Reading a binder for CheW, one mutation at a time

Target, the chemotaxis protein CheW from a Bdellovibrionales bacterium: MGNKEKYICFKLGDELFASPLSKVVEIYQLQDLEPIKKGVSIFLGNFNAGALEIPLLDLAKIVGRKNKTTQHEESCIVIFDLSDGPWGALVENLEGIITFDSSDIQGYSEPDSPIYGKAMGVKNTYKLINPEKMVNKIDRLRWSSNKYQTAS
Starting design, a 65-residue minibinder: MSKKQLLIALLVVHFKKGIMSDEEAMDFAEWLMETKTNKEIKEIKEDDEAFNKALKEFREWKKQQ

The predicted pose of the binder on its target:
């Protein structure tokens, strides 16, 4: 068991972020979204991955950026395997897979944010996102209720 | 998706399976970048048989170096 771990690195706007690769299921091409009913601004909609209906999150909004996530040709969906199932997050650009040593990581937290630190790369610094913290308990329950009640 | 993003997506799927060392995975990705088209890389990402065939082809190529 080494002190090194792989991270998926991506952009939201002009800022760089990373999340543990162990939490990533797959990378999906952006596709047509089924809108959700009004009520939760961090949800962009849901999409189908095979037989599964997966919520898509506005990760830029979740991390407190003033501009919503821009959808463009390089945008893609990172599917995270969270404790209550798969959740998609829209990212603007994949930057790569980088291995960080624990010595490259400085822990800190931001209020009401999934950010738990930063990783110092060779040329860049990456804000670390804990995918389990992208959606709070209330919003998770709201999604579950909507999915249970909605037939289409 | 660009060729770079397709390669990243391919590596995400396969790093977790533990079938390659980090060094082999980087060499394989570089070989794919040099020898395959975007269409071929997309197929390799999406189809396990295509992936296994490409990996076998790469390993045979590497032995001849």
């Amino acid at each position: 068991m080494g002190n090194k771990e792989k991270y998926i690195c991506f952009k939201l706007g002009d800022e760089l972020f990373a999340s543990p690769l162990s939490k990533v299921v797959e990378i999906y091409q952006l596709q047509d979204l089924e809108p959700i009913k009004k009520g939760v601004s961090i949800f962009l909609g849901n999409f189908n991955a095979g037989a599964l209906e997966i919520p898509l999150l506005d990760l830029a909004k979740i991390v407190g950026r003033k501009n919503k996530t821009t959808q463009h040709e390089e945008s893609c969906i990172v599917i995270f395997d969270l404790s209550d199932g798969p959740w998609g997050a829209l990212v603007e650009n994949l930057e790569g897979i980088i291995t960080f040593d624990s010595s490259d990581i400085q822990g800190y937290s931001e209020p009401d944010s999934p950010i738990y630190g930063k990783a110092m790369g060779v040329k860049n610094t990456y804000k670390l996102i804990n995918p389990e913290k992208m959606v709070n308990k209330i919003d998770r329950l709201r999604w579950s209720s909507n999915k249970y009640q909605t037939a289409s | 998706m660009s060729k770079k993003q397709l390669l990243i997506a391919l590596l995400v799927v396969h790093f977790k399976k533990g079938i390659m060392s980090d060094e082999e995975a980087m060499d394989f990705a570089e070989w794919l970048m040099e020898t395959k088209t975007n269409k071929e890389i997309k197929e390799i990402k999406e189809d396990d048989e295509a992936f296994n065939k490409a990996l076998k082809e790469f390993r045979e190529w590497k032995k001849q170096q």

CheW is an adaptor that links chemoreceptors to the kinase CheA in bacterial chemotaxis. All structures here are computer models, and computation, not experiment, decided whether each change helps, hurts or leaves binding alone.

The site on the target mixes greasy and charged surface. Its strands offer I8, V25, I27, L94 and I97, with L21 and V24 close by. Around these sit the basic K6 and the acidic E26, D32, E73 and E74. In the starting model, helix 1 of the binder lies across the greasy part: I8 rests against the target's L94 and G96, A9 against I27, V12 against L21, V24 and I27, and F15 against K6, L21 and I97. Polar contacts surround them. The binder's Q5 hydrogen-bonds to E74, K16 to the backbone of V24, while D22 forms a salt bridge with K6 and K45 another with E26.

Each mutant below is compared with the baseline, the best design so far. Try to answer before reading on.

1. Q: M1 lies in the loop before helix 1. What does M1I do, trading a flexible greasy side chain for a branched one?
A: It is neutral in the calculation, so the baseline stays. M1 only grazes the target's I27 and C76. I1 sits against Q29 instead, and its backbone hydrogen-bonds to E73. Elsewhere, the binder's K42 gains a salt bridge with D32, but its E46 comes near that same acid, like charge facing like. One nonpolar residue replaces another, which may be why so little changes overall.

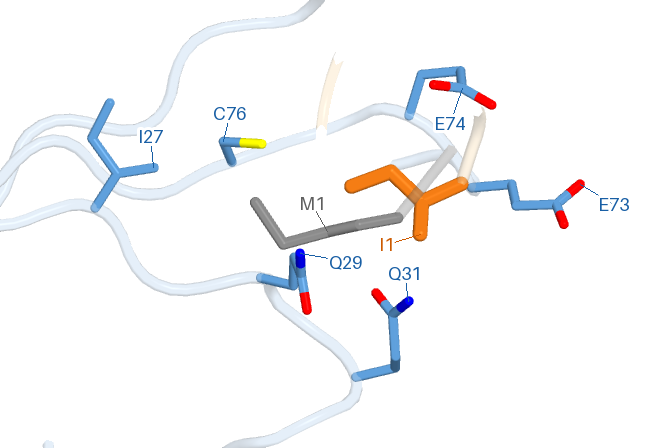
Close-up of M1I, with the old side chain in gray, the new one in orange and the target's I27, Q29, Q31, E73, E74 and C76 in blue. Only one of the repeated predictions is pictured each time, with dashes for its possible hydrogen bonds; the discussion ignores those that don't recur across predictions.

2. Q: D22 is on helix 2. Does D22E, which keeps the negative charge but adds length, serve equally well?
A: It is strongly disfavored by the calculation, and the baseline stays. D22 makes a salt bridge with the target's K6. For E22 the model offers no reliable placement, so its contacts can't be read. Because the charge is unchanged, the likely problem is size: the longer side chain may not suit the space that aspartate fills.

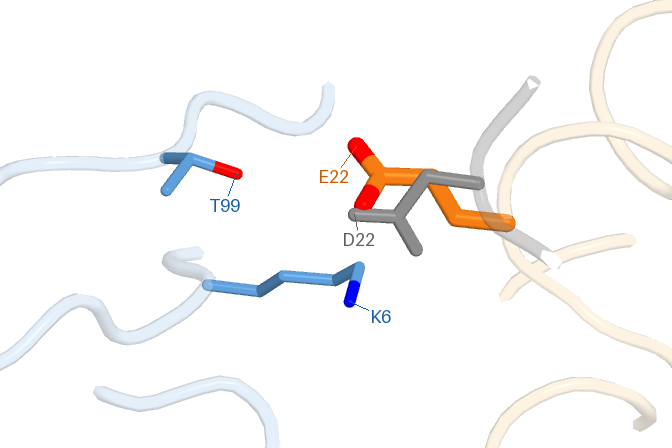
Close-up of D22E, with the target's K6 and T99.

3. Q: Now a double mutant, Q5G/K39E. Glycine removes the side chain at position 5 on helix 1, and K39 on helix 3 swaps its charge. What is the result?
A: The calculation is neutral on this pair, and the baseline is kept. Q5 hydrogen-bonds to E74, both to its backbone and to its side chain, and lies against E74 and L94. G5 keeps only a faint contact with L94. Position 39 has no steady contact before or after. Meanwhile M1 gains a backbone-to-backbone hydrogen bond with E73, and the binder's I8 reaches I97. These gains may offset what glutamine gave, though the pair doesn't show each mutation's share.

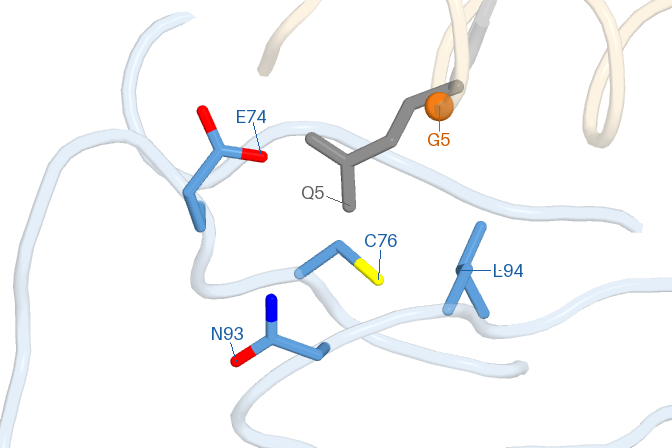
Close-up of Q5G, with the target's E74, C76, N93 and L94.

4. Q: I8 is in the middle of helix 1. What does I8V do, shaving off a single carbon?
A: It is disfavored by the calculation, so the mutant is dropped. I8 rests against the target's L94 and G96. V8 still meets both and adds I97, so the contact list alone doesn't reveal a loss here. The binder's Q5 does lose its hydrogen bond to the side chain of E74. A plausible reason is size, since the smaller valine has less greasy surface to bury.

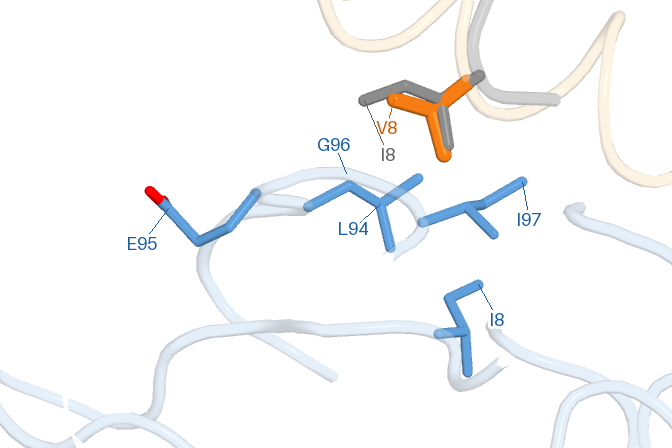
Close-up of I8V, with the target's I8, L94, E95, G96 and I97.

5. Q: A50 is on helix 4. Can A50V, a modest gain in greasy bulk, matter?
A: It is favored by the calculation, and V50 joins the baseline. Neither A50 nor V50 has a steady contact with the target. The changes appear elsewhere: K45 adds a hydrogen bond to the backbone of I27, while Q5 loses its bond to the side chain of E74. The contacts don't explain how position 50 brings this about; an indirect effect through the binder's own fold is possible.

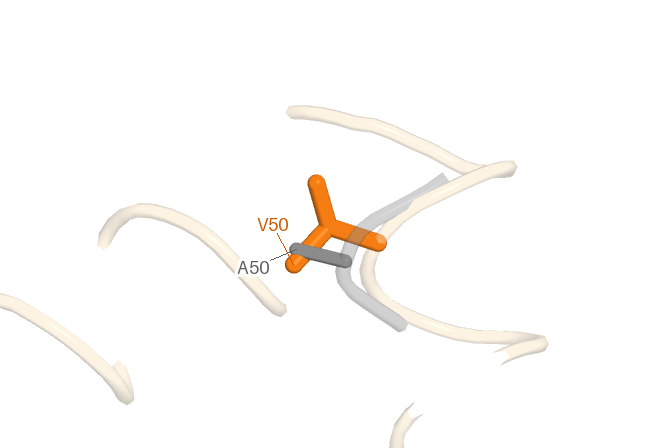
Close-up of A50V, where no target residue is near enough to be drawn.

6. Q: Next, Q5K/K45L puts a positive charge on helix 1 and removes one from helix 3. How does the pair fare?
A: It is disfavored by a wide margin in the calculation, and the baseline stands. There, Q5 hydrogen-bonds to the backbone of E74 and to N93 and lies against E74 and L94, while K45 pairs with E26 and bonds to the backbone of I27. The mutant's pose is too uncertain to read. Leucine can't form a salt bridge with E26, which may contribute, but the two mutations can't be separated.

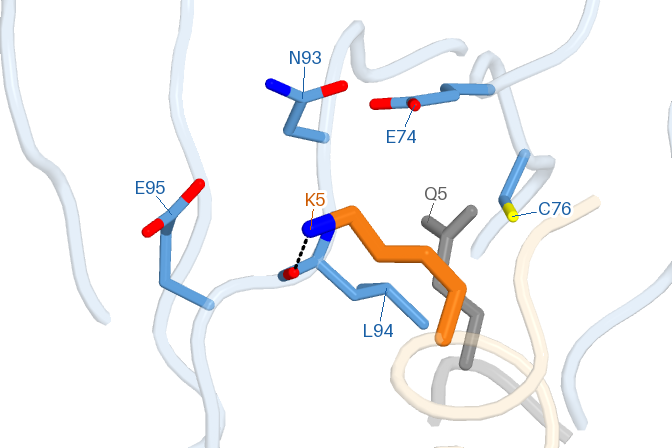
Close-up of Q5K, with the target's E74, C76, N93, L94 and E95.

7. Q: Q5N/I8L makes two gentle swaps on helix 1: a shorter amide, and a leucine of the same size as isoleucine. Are they gentle enough?
A: The pair is disfavored by the calculation and isn't carried forward. N5 still bonds to the backbone of E74 and adds a bond to its side chain, but it loses the one to N93. L8 touches the same target residues as I8 did: L94, G96 and I97. Asparagine's shorter reach may explain the lost bond, while the different shape of leucine could also matter. The pair doesn't tell which counts more.

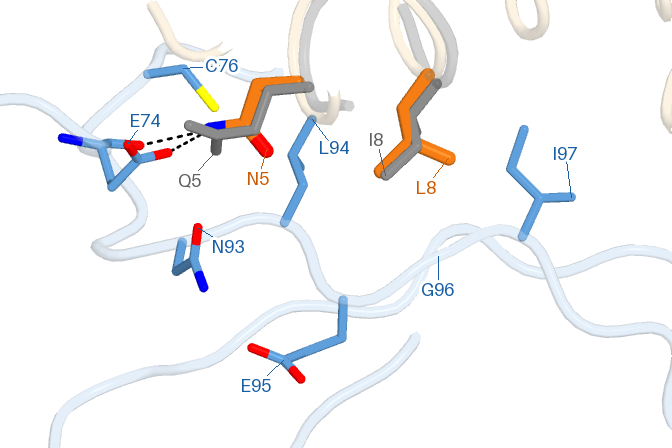
Close-up of Q5N and I8L, with the target's E74, C76, N93, L94, E95, G96 and I97.

8. Q: In L11V/K45R, helix 1 loses a little bulk and helix 3 keeps its positive charge in a larger side chain. Does keeping the charge suffice?
A: This mutant is heavily disfavored by the calculation, leaving the baseline unchanged. L11 merely brushes I97, whereas K45 holds the salt bridge with E26 and the bond to the backbone of I27. No dependable pose emerges for the mutant. Arginine could in principle still pair with E26, so lost charge is not the explanation. Its bulk may be awkward here, but L11V could share the blame.

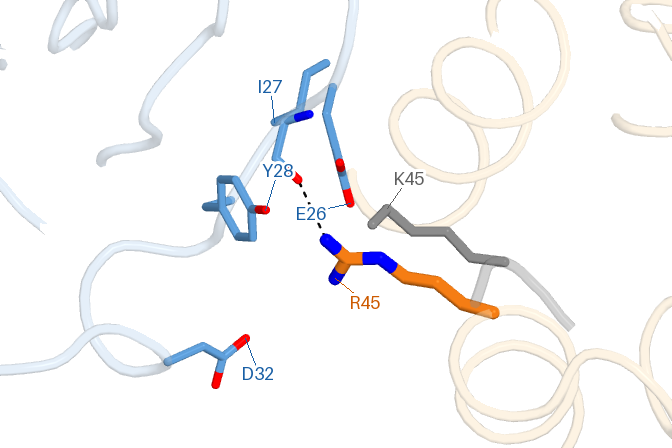
Close-up of K45R, with the target's E26, I27, Y28 and D32.

9. Q: I8W/F15L enlarges one greasy side chain on helix 1 and reduces another. What does the exchange do?
A: It is disfavored, and by a large amount, in the calculation; the baseline holds. I8 lies against L94, G96 and I97, and F15 against K6, L21 and I97. Where the new side chains would sit is unclear from the model. Tryptophan is far bulkier than isoleucine and may not fit, though this pair alone can't rule out a cost from F15L.

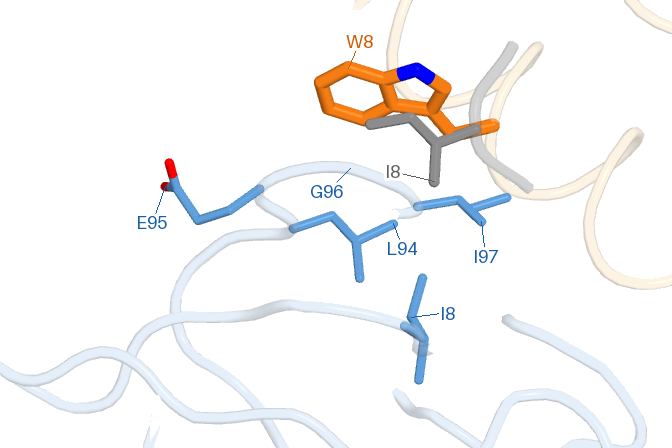
Close-up of I8W, with the target's I8, L94, E95, G96 and I97.

10. Q: V12A/F15L trims two greasy side chains on the same helix. Is less bulk a loss?
A: The pair is favored by the calculation, and both mutations enter the baseline. V12 sat against L21, V24, I27 and I97; A12 has only light contact with the target's I8, L21, I27 and I97. L15 keeps all three of F15's neighbors, K6, L21 and I97. Q5 gains a hydrogen bond to the backbone of L94, while K16 loses its contact with V24. Smaller side chains may ease crowding, but credit can't be divided. F15L is evidently tolerable here, which makes I8W the likelier culprit in the previous pair.

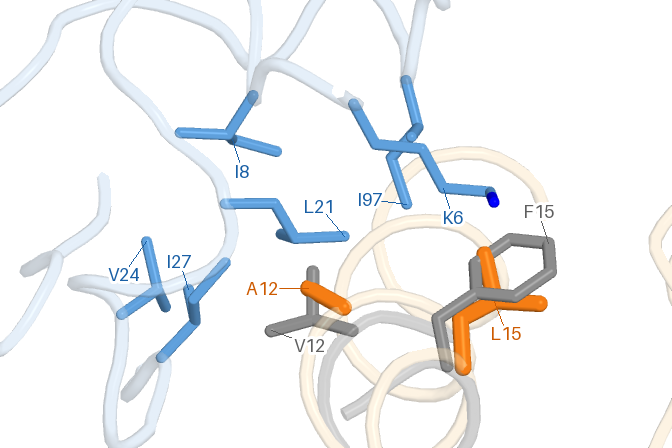
Close-up of V12A and F15L, with the target's K6, I8, L21, V24, I27 and I97.

11. Q: The baseline now has alanine at position 12, within helix 1. What does A12P do?
A: It is strongly disfavored by the calculation, so alanine stays. A12 makes its light contacts with I8, L21, I27 and I97 of the target, and the model can't place P12 with any assurance. Proline is only slightly larger but fits poorly inside a helix, so a disturbed helix 1 is the likely reason.

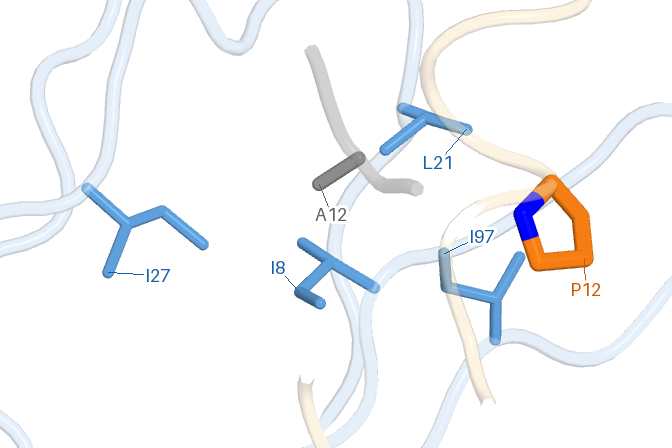
Close-up of A12P, with the mutant laid onto the earlier design's pose and the target's I8, L21, I27 and I97.

12. Q: A12P/V13I pairs that proline with a slightly larger greasy neighbor. Does the company change anything?
A: It remains far on the disfavored side of the calculation, and the baseline is untouched. V13 lies against the target's E26, but the mutant's own arrangement is unresolved. Since A12P alone fares just as badly, the proline probably accounts for much of this. V13I itself can't be judged from the pair.

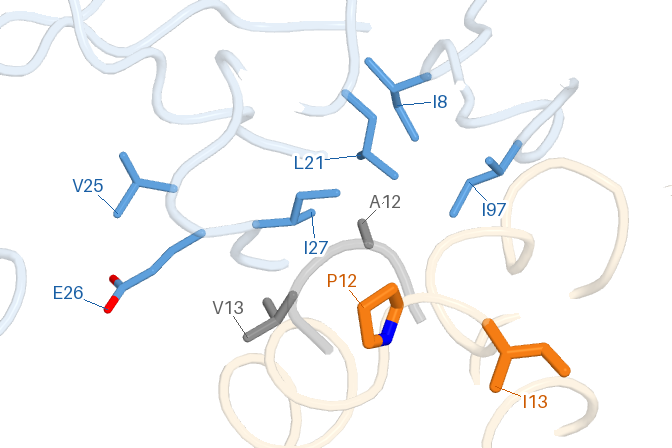
Close-up of A12P and V13I, with the target's I8, L21, V25, E26, I27 and I97.

13. Q: M1K/K16L adds a positive charge in the first loop and removes one from helix 1. Is that an even trade?
A: It is disfavored by the calculation and set aside. M1 rests against Q29 and C76; K1 turns to E74 and forms a salt bridge. K16 hydrogen-bonds to the backbone of V24, whereas L16 lies against L21 and S22. The binder's L6 also gains contact with Q29, but S2 loses its backbone's bond to E74. Leucine's side chain can't hydrogen-bond, so the lost link to V24 may outweigh the new salt bridge.

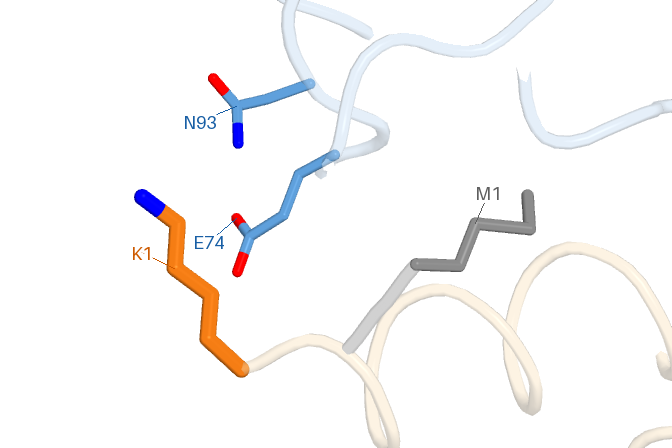
Close-up of M1K, with the old binder laid onto the new pose and the target's E74 and N93.

14. Q: M26E/I44M alters helices 2 and 3, one mutation adding a negative charge and the other swapping greasy for greasy. What follows?
A: The calculation favors this mutant, and both mutations join the baseline. Neither position has a steady contact with the target, before or after. Elsewhere, K16 now lies against L21 and V24, and D22 gains a hydrogen bond to T99. The contacts don't explain how the mutations produce this, nor which one matters.

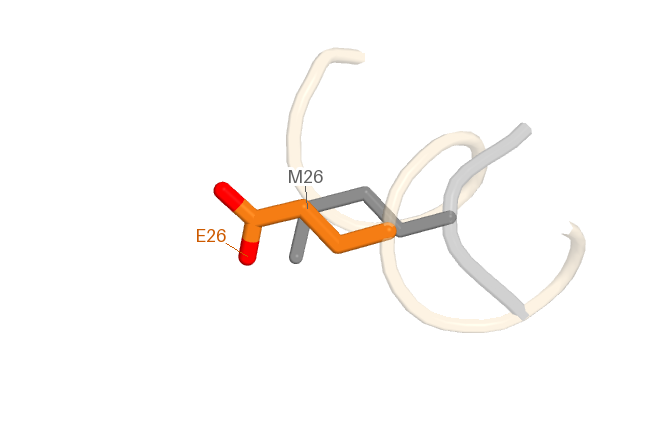
Close-up of M26E, where no target residue is near enough to be drawn.

15. Q: Q5S/E46Q shortens a polar side chain on helix 1 and removes a negative charge from helix 3. Better, worse or level?
A: It comes out level in the calculation, so the baseline remains. Q5 lies against E74 and L94 and bonds to the backbone of L94. S5 gives these up for a hydrogen bond to E74. S2 also bonds to E74, and the binder's I8 reaches I97. Position 46 has no steady contact either way. Serine is small but still polar, which may let new bonds make up for lost ones.

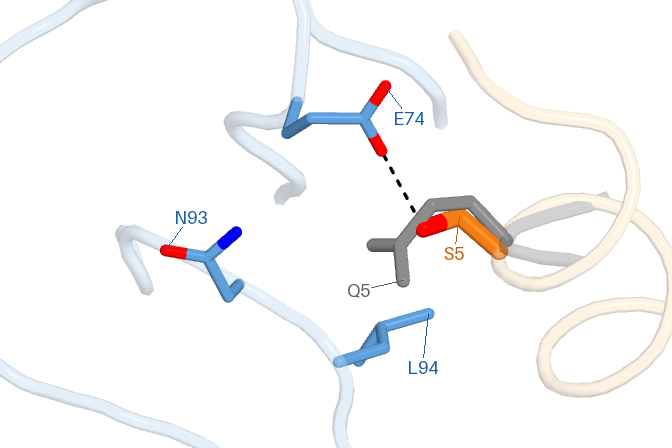
Close-up of Q5S, with the target's E74, N93 and L94.

16. Q: What does E46Q do by itself?
A: It is neither favored nor disfavored by the calculation, and the baseline is retained. E46 and Q46 both lack a steady contact with the target. K16 loses its contact with V24, and K42 its salt bridge with D32, yet the prediction hardly moves. The contacts don't explain why those losses cost so little.

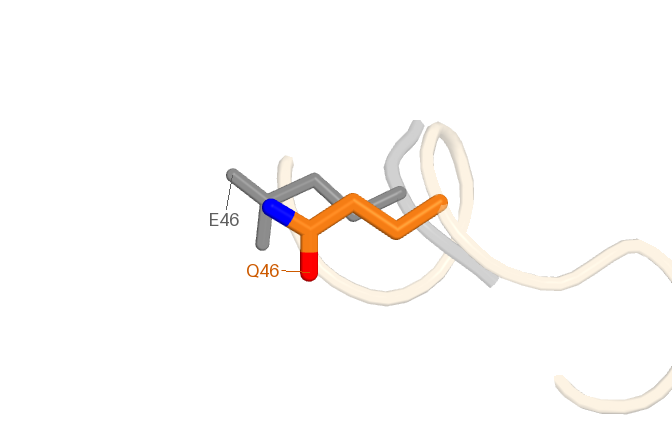
Close-up of E46Q, where no target residue is near enough to be drawn.

The overall best is therefore the baseline set by M26E/I44M. It differs from the start by V12A, F15L, M26E, I44M and A50V, and is predicted to bind far better than the starting design. Its modelled interface is confident. The final sequence: MSKKQLLIALLAVHLKKGIMSDEEAEDFAEWLMETKTNKEIKEMKEDDEVFNKALKEFREWKKQQ

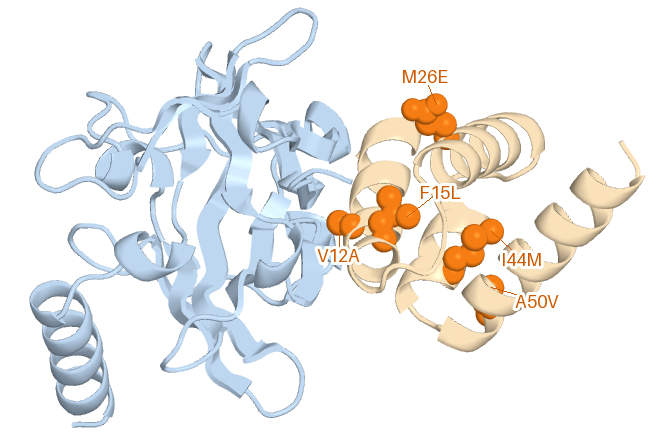
The whole final complex, with the target in pale blue, the binder in pale orange and the side chains that differ from the start as orange spheres.

What does this target want from a binder? The predictions favor a helix with a modest greasy face. At position 8, isoleucine suits L94 and G96: valine alone is predicted to be worse, and leucine and tryptophan appear only in disfavored pairs. Position 12 does well with small alanine, though that gain came jointly with F15L, and proline should be avoided. Position 15 needs a greasy side chain against K6 and I97, and leucine serves.

Around that face, charges should oppose the target's. Aspartate at 22 answers K6, and the longer glutamate is strongly disfavored. Lysine at 45 answers E26; leucine and arginine there both occur in heavily disfavored pairs, so keeping lysine is the cautious choice. Lysine at 16 bonds to the backbone of V24, and its one replacement, leucine, came in a disfavored pair. Lysine at 42 can pair with D32, but losing that contact made little difference in one mutant.

The edge near E74 is more forgiving. Position 5 accepts glycine or serine in neutral pairs, while lysine and asparagine occur in disfavored ones; glutamine remains a sound polar choice. Methionine and isoleucine are about equal at position 1. Finally, positions away from the target deserve attention too: A50V alone, and M26E with I44M, improve the prediction without touching CheW.